Designing an antibody Fv against a Muricomes intestini dehydrogenase

The starting design is an antibody Fv set against helices and a strand of a short subunit dehydrogenase from Muricomes intestini, shown here as what may be a single domain. All structures and outcomes below are computed predictions, untested by experiment.

Target sequence: MKTMLIAGAGKGLGLSLAKAFGKEGFQIALIARNEEKLQSMVKELQDQGIEASYYPADLTKKEAVENAVADIKEKYGSIDVLELSPVPTTAPPRHSGECYGGKCYGAL

Starting design: VH: QVQLVQSGAEVRKPGASVKVSCKASGDISNLRRASWVRQAPGQGLEWMGGIYPPSGKTNYAQAFQGRVTITANESTSTAYMELSSLRSEDTAIYYCAREIRGRLGLAYWGAGTLVTVSS VL: DIQMTQSPSTLSASIGDRVTITCRASEGIYNDLAWYQQKPGKAPKLLIYKASTLQSGAPSRFSGSGSGTDFTLTISSLQPDDFATYYCQQYLLIPLTFGGGTKLEIK

Co-folded model of the target and the binder:
Amino acid sequence: MKTMLIAGAGKGLGLSLAKAFGKEGFQIALIARNEEKLQSMVKELQDQGIEASYYPADLTKKEAVENAVADIKEKYGSIDVLELSPVPTTAPPRHSGECYGGKCYGAL
Amino acid sequence: QVQLVQSGAEVRKPGASVKVSCKASGDISNLRRASWVRQAPGQGLEWMGGIYPPSGKTNYAQAFQGRVTITANESTSTAYMELSSLRSEDTAIYYCAREIRGRLGLAYWGAGTLVTVSS
Amino acid sequence: DIQMTQSPSTLSASIGDRVTITCRASEGIYNDLAWYQQKPGKAPKLLIYKASTLQSGAPSRFSGSGSGTDFTLTISSLQPDDFATYYCQQYLLIPLTFGGGTKLEIK
């Protein structure tokens, strides 16, 4: 089974993508700061028969992101697809080069 | 390995408060949420709430909302649970328990702290 | 909140018996289900996580099965050390919730 990670998850595009990939057999891991919002997203995915788990973490804190990724890999084995939702101006740790509004920032 | 050491037994009168501590020691790098679980005499397990120590974010079960406060001191690896407005029904053993990497349930448990509430 | 219904509440069995304890979640929890063993005067001990994964150090006679809403803990051949109370617990969503427990007694 393949795993999709959505970093900076919110109720808009992130949840819509999670539903689309979940219908294709992906299990979904959600990272964001707000645990209550994450729980509601997991419940929406659950109601559609999509396996999901959440990982409260501040994407601007490197250690928190590293712990969340380690937890996801421990639960699911691998991360096959990464979706990064738009984030505040504070730059978080990144796995590879990322671009926002036409500007690209360095990788981790 | 990890050890969770809880503070000693407490006796209180109705209306008072109690604060229980839980210190983690050993290889604590994989610990995640600290949870508090109580067990009244002859009864089952009841989750009260928990805390993520680095962020200080807390969640409480609705039955305890407004009466329980959970805090943590990350520099001492210690979590605390304070229960206010005590009633005789709060007589119970209060366990601290820790989640670990991977969201695999409550992997480590303290030995429990008996809190007795009597007039 | 996700309610966990555990049955039976008390079970009498003899050494060597095969024992089955059931747990039902009020809504789907995938495999985010743990089983705990508790002996009198002791803290609960994690026995099984992810519904069927045996915790390190737990005896191989314990097994878990199920997914979604219906789960089972099985002891293949009951031993003296197995007389205890067993709890299931979901950890998909906060609040974390436990079943009411099953006390396993000597017949």

Numbering runs sequentially along each chain, without an antibody scheme. Binder residues are marked VH or VL, and unmarked residues belong to the target.

The VH loops reach from Glu35 across the strand at Tyr54 to the helix bearing Asn67, Asp71 and Glu74. The VL loops cover the helix from Gln39 to Gln46, the loop after it, and Lys75. Each mutant is made from and compared with the baseline, the best design so far. Its replacements carry forward only if it ranks better.

1. Problem: VH Arg32 lies against Asn67 and forms a salt bridge with Asp71. VL Tyr30 touches Gln46, Ile50 and Glu51, hydrogen bonding to the backbones of Gln46 and Ile50. How does VH Arg32Lys + VL Tyr30Pro fare? Solution: It ranks worse. Lysine keeps the salt bridge but leaves Asn67, while proline loses Ile50 and the hydrogen bonds. The bond from VL Gly28 to Gln46 also goes. These losses probably outweigh gains elsewhere, though neither replacement can be blamed alone.

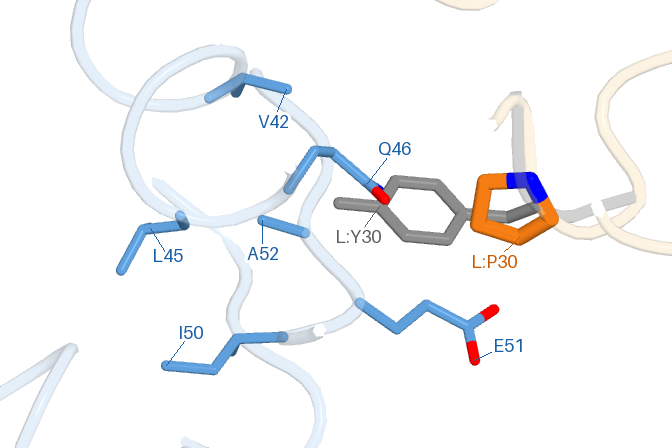
VL Tyr30Pro near Gln46, Ile50 and Glu51, with the old side chain gray, the new one orange and target residues blue. These views use one predicted model apiece and draw its polar contacts as dashes; the text follows the consensus of the predictions, so the two can differ.

2. Problem: VH Gly102 only grazes Asp71, Glu74 and Lys75, while VL Ile94 rests on Gln39 and bonds to it through its own backbone. What comes of VH Gly102Leu + VL Ile94Pro? Solution: The mutant ranks about level with the baseline. Leucine meets Tyr55 and Asp71 and makes a backbone hydrogen bond to the latter. Proline, lacking an amide hydrogen, touches Gln39 without bonding, and VH Arg33 loses its salt bridge to Glu35. Gains and losses may cancel.

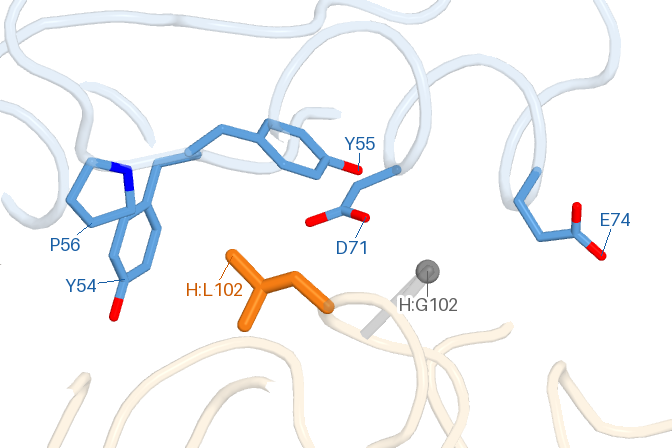
VH Gly102Leu with Tyr55, Asp71 and Glu74.

3. Problem: VH Arg32, in CDR-H1, contacts Asn67 and pairs with Asp71. What does VH Arg32Thr do? Solution: It underperforms badly in silico. The binder can no longer be placed reliably, so new contacts cannot be assigned. Threonine is short and neutral, which suggests that this position needs a long, positive side chain to reach Asp71.

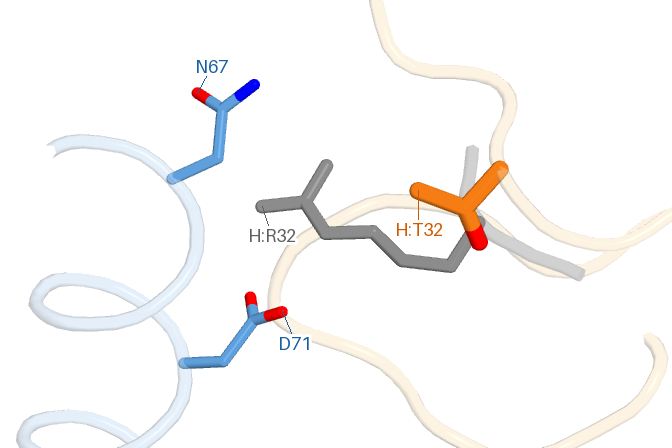
VH Arg32Thr with Asn67 and Asp71.

4. Problem: VH Lys57, in CDR-H2, just brushes the target's Arg33. Where does VH Lys57Ser rank? Solution: It ranks better and becomes the baseline. Serine hydrogen bonds to Glu35, and across the interface VL Glu27 gains a bond to Gln46. A small hydroxyl side chain seems to suit this spot, and removing a positive charge near the target's arginine may also help.

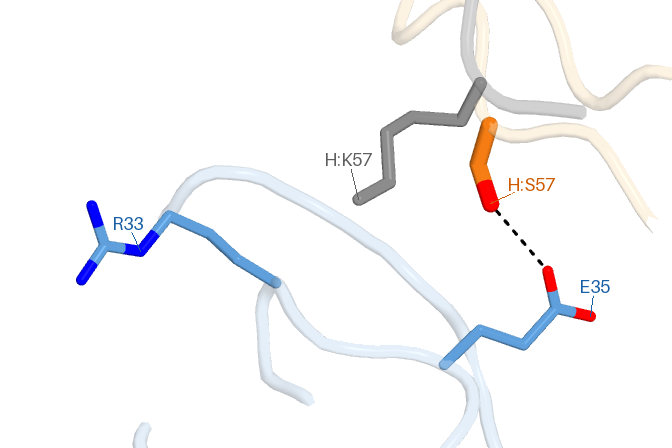
VH Lys57Ser beside the target's Arg33 and Glu35.

5. Problem: VH Arg101, in CDR-H3, lies along Ala70, Asp71 and Glu74. How does VH Arg101Leu compare? Solution: The ranking is essentially unchanged, so arginine stays. Leucine covers the same residues, and the backbone of VH Gly102 gains a hydrogen bond to Asp71. Despite the acidic surroundings, the hydrocarbon part of the side chain may matter more than its charge in this baseline.

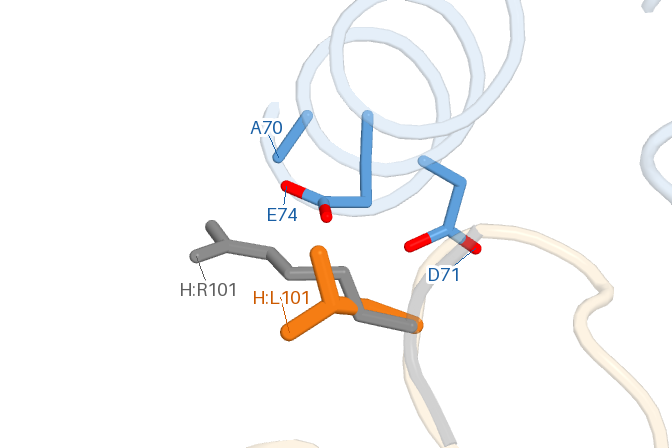
VH Arg101Leu against Ala70, Asp71 and Glu74.

6. Problem: VH Arg33, in CDR-H1, forms a salt bridge with Glu35. What is the effect of VH Arg33Lys? Solution: This mutant ranks worse. Lysine preserves the bridge, but VH Tyr52 parts from Pro56, VH Arg101 leaves Glu74, and VL Glu27 loses its bond to Gln46. Charge alone appears insufficient: arginine's longer reach and broad guanidinium group may position the other loops more favorably.

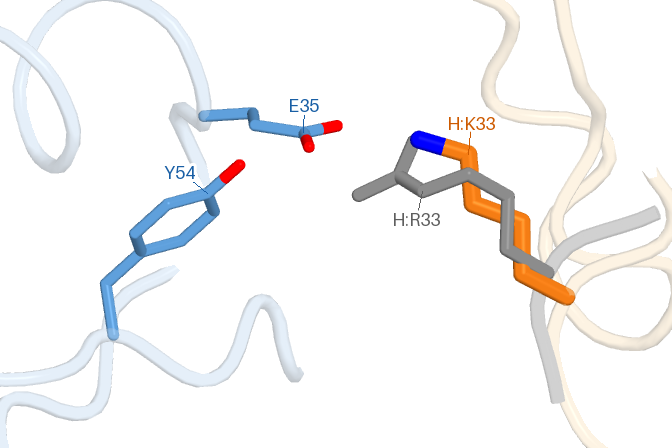
VH Arg33Lys with Glu35 and Tyr54.

7. Problem: VH Arg103, in CDR-H3, leans on Tyr54 and Tyr55 and hydrogen bonds to the Tyr54 backbone. What follows from VH Arg103Ile? Solution: The design ranks far worse. Isoleucine makes no lasting contact with the target. Its short, branched side chain cannot donate a hydrogen bond and probably cannot reach the strand, so its hydrophobic surface goes unused.

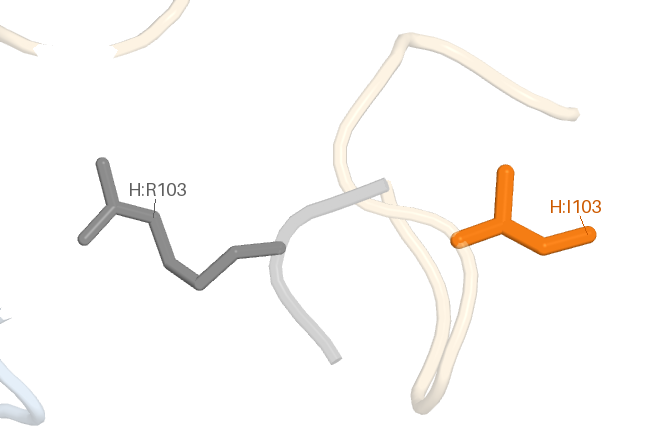
VH Arg103Ile, with the old binder laid onto the new pose and no target residue near enough to draw.

8. Problem: Neither VH Leu31 in CDR-H1 nor VH Ile100 in CDR-H3 touches the target consistently. How does VH Leu31Tyr + VH Ile100Gly perform? Solution: It outperforms the baseline in silico, and both replacements carry forward. Tyrosine settles against Glu63, Ala64 and Asn67, while glycine remains out of contact. VH Ser29 now bonds to Asn67, VH Tyr52 meets Glu35, and VH Arg101 trades its Asp71 packing for a salt bridge with Glu74. The ring may extend the interface and glycine may let CDR-H3 relax, but their contributions cannot be separated.

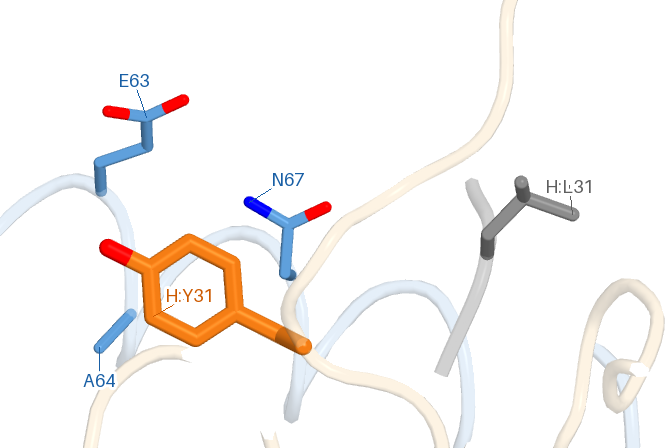
VH Leu31Tyr with Glu63, Ala64 and Asn67, the old binder overlaid on the new pose.

9. Problem: VL Ile94, in CDR-L3, touches Gln39 and makes a backbone hydrogen bond to it. What happens with VL Ile94Tyr? Solution: It underperforms in silico by a wide margin. Tyrosine retains both interactions, and VH Asn59 gains a bond to Gln39. However, the hydrogen bonds from VH Ser29 to Asn67 and from VH Arg33 to Tyr54 disappear, and VH Tyr31 leaves Glu63. The local contacts do not explain the drop; the bulkier ring may shift how VH sits.

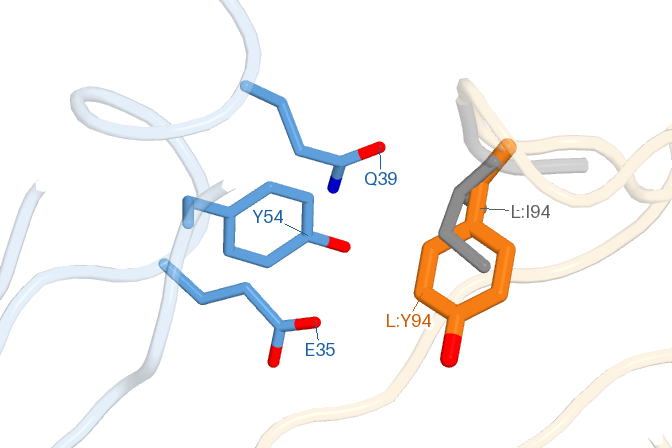
VL Ile94Tyr among Glu35, Gln39 and Tyr54.

10. Problem: VL Leu92, also in CDR-L3, rests against Gln46 in the current baseline. Where does VL Leu92Ile land? Solution: It ranks worse. Isoleucine touches Val42 as well as Gln46, but the salt bridge from VH Arg101 to Glu74 and the bond from VL Glu27 to Gln46 are lost. Branching closer to the backbone may disturb the fit enough to offset the added packing.

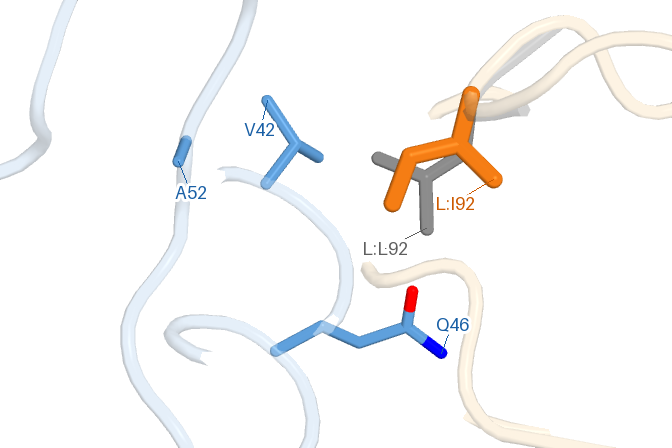
VL Leu92Ile with Val42, Gln46 and Ala52.

11. Problem: VL Asp32, in CDR-L1, forms a salt bridge with Lys75 while sitting near the like charge of Glu51. What does VL Asp32Glu bring? Solution: The mutant ranks much worse. The bridge survives, but VH Tyr52 leaves Glu35 and VL Glu27 no longer bonds to Gln46. With charge unchanged, the likely difficulty is the extra methylene group, which may upset the spacing between binder and target.

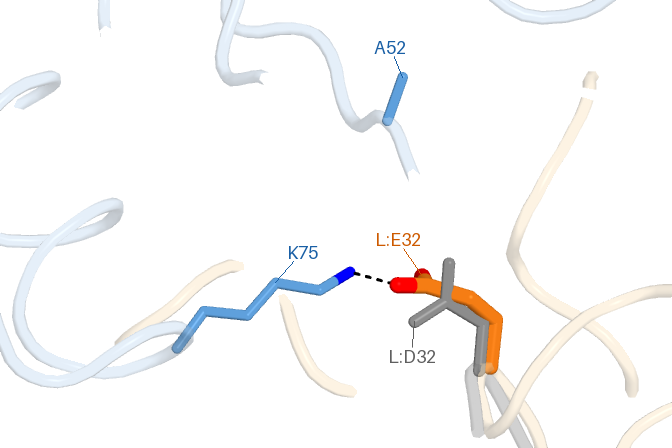
VL Asp32Glu with Ala52 and Lys75.

12. Problem: VH Leu104, in CDR-H3, sits against Lys75. How does VH Leu104Met do? Solution: It underperforms the baseline in silico. Methionine finds no stable contact, and VH Arg101 loses its salt bridge with Glu74. Compact leucine probably holds against the lysine's hydrocarbon stem more readily than flexible methionine does.

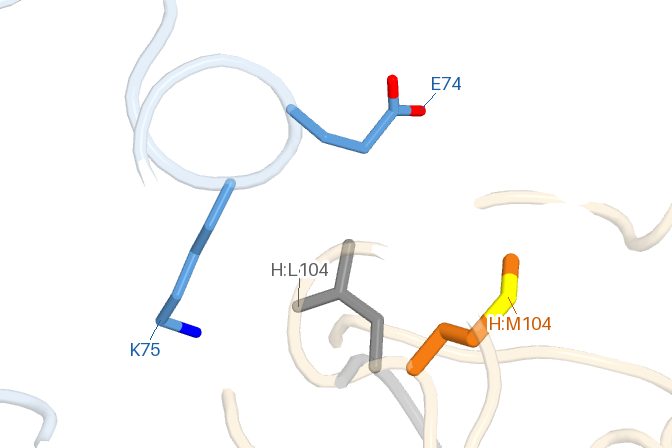
VH Leu104Met near Glu74 and Lys75.

13. Problem: VL Asp32 pairs with Lys75, close to acidic Glu51. What is the result of VL Asp32Gln? Solution: It ranks far worse. Glutamine removes the like-charge pairing but offers Lys75 only a hydrogen bond, and VL Glu27 loses its bond to Gln46. Since glutamate also fares poorly, added length may be the shared problem, perhaps compounded here by the missing charge.

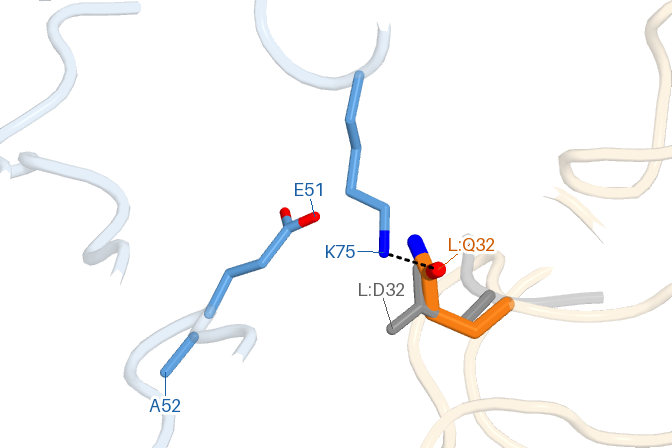
VL Asp32Gln with Glu51, Ala52 and Lys75.

14. Problem: VL Tyr30 covers Gln46, Ile50 and Glu51 and bonds to the Ile50 backbone, while VL Asp32 pairs with Lys75. How does VL Tyr30Glu + VL Asp32Ser rank? Solution: Worse than the baseline. Glutamate hydrogen bonds to Gln46 and the Ala52 backbone, but gives up Ile50 and places a negative charge by Glu51. Serine hydrogen bonds to Lys75 in place of the salt bridge. Farther away, VH Tyr31 leaves Glu63 and Ala64. Losing the ring, the bridge or both could account for the result.

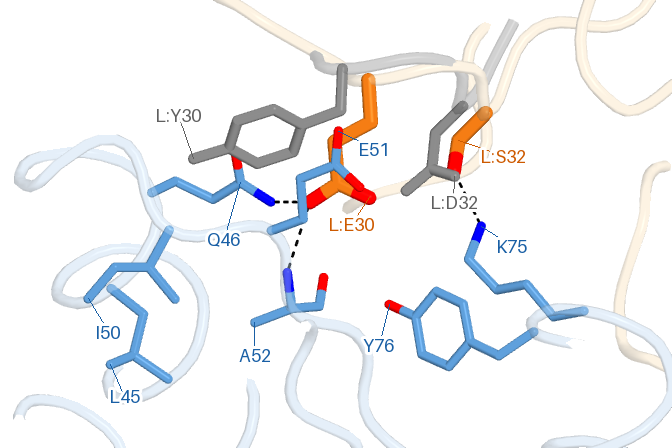
VL Tyr30Glu + VL Asp32Ser with Gln46, Ile50, Glu51, Ala52 and Lys75.

15. Problem: VL Tyr30 lies over Gln46, Ile50 and Glu51, with a hydrogen bond to the Ile50 backbone. What does VL Tyr30Phe do? Solution: It outperforms the baseline in silico and is kept. Phenylalanine gives up the hydrogen bond, retains the packing and adds Gly49. The ring seems to be what matters, and without the hydroxyl it may settle more snugly against the loop.

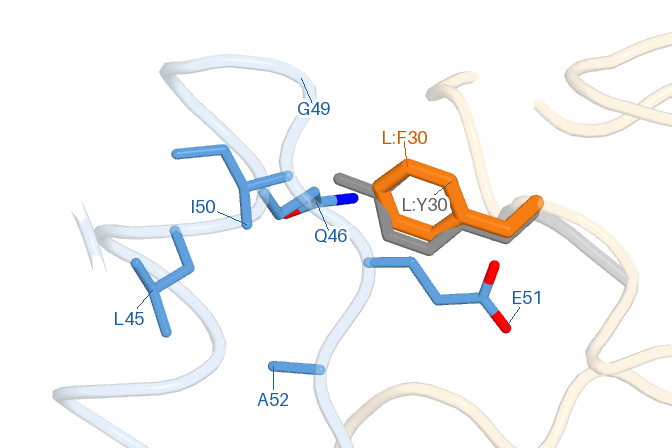
VL Tyr30Phe with Gln46, Gly49, Ile50 and Glu51.

The best design overall is VH Leu31Tyr + VH Lys57Ser + VH Ile100Gly + VL Tyr30Phe. It ranks far better than the starting design, and its interface is predicted with confidence.

Final design: VH: QVQLVQSGAEVRKPGASVKVSCKASGDISNYRRASWVRQAPGQGLEWMGGIYPPSGSTNYAQAFQGRVTITANESTSTAYMELSSLRSEDTAIYYCAREGRGRLGLAYWGAGTLVTVSS VL: DIQMTQSPSTLSASIGDRVTITCRASEGIFNDLAWYQQKPGKAPKLLIYKASTLQSGAPSRFSGSGSGTDFTLTISSLQPDDFATYYCQQYLLIPLTFGGGTKLEIK

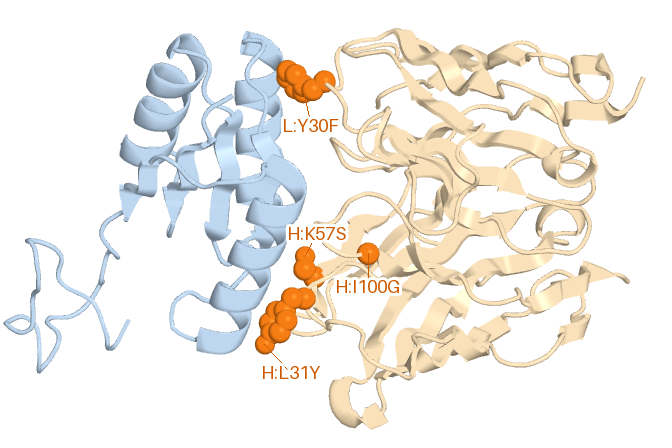
The final complex, with the target pale blue, the binder pale orange and side chains that differ from the start as orange spheres.

Against this target, the predictions favor long, positive side chains at the core of the VH contact: VH Arg32 for Asp71, VH Arg33 for Glu35 and Tyr54, and VH Arg103 for the Tyr54 backbone and Tyr55. Around them, they favor a small hydrogen bond donor at VH 57, leucine at VH 104 against Lys75, and tyrosine at VH 31 together with glycine at VH 100. VH 101 tolerates leucine in the one baseline where it is tried.

In VL, they favor a nonpolar aromatic ring at position 30 over the stretch from Gln46 to Glu51, a short acid at 32 facing Lys75, and leucine at 92 and isoleucine at 94 along the helix. They argue against shortening the core VH arginines, lengthening VL Asp32 or putting tyrosine at VL 94. Even conservative replacements call for care, because a mutant can keep its local contacts while losing others across the interface.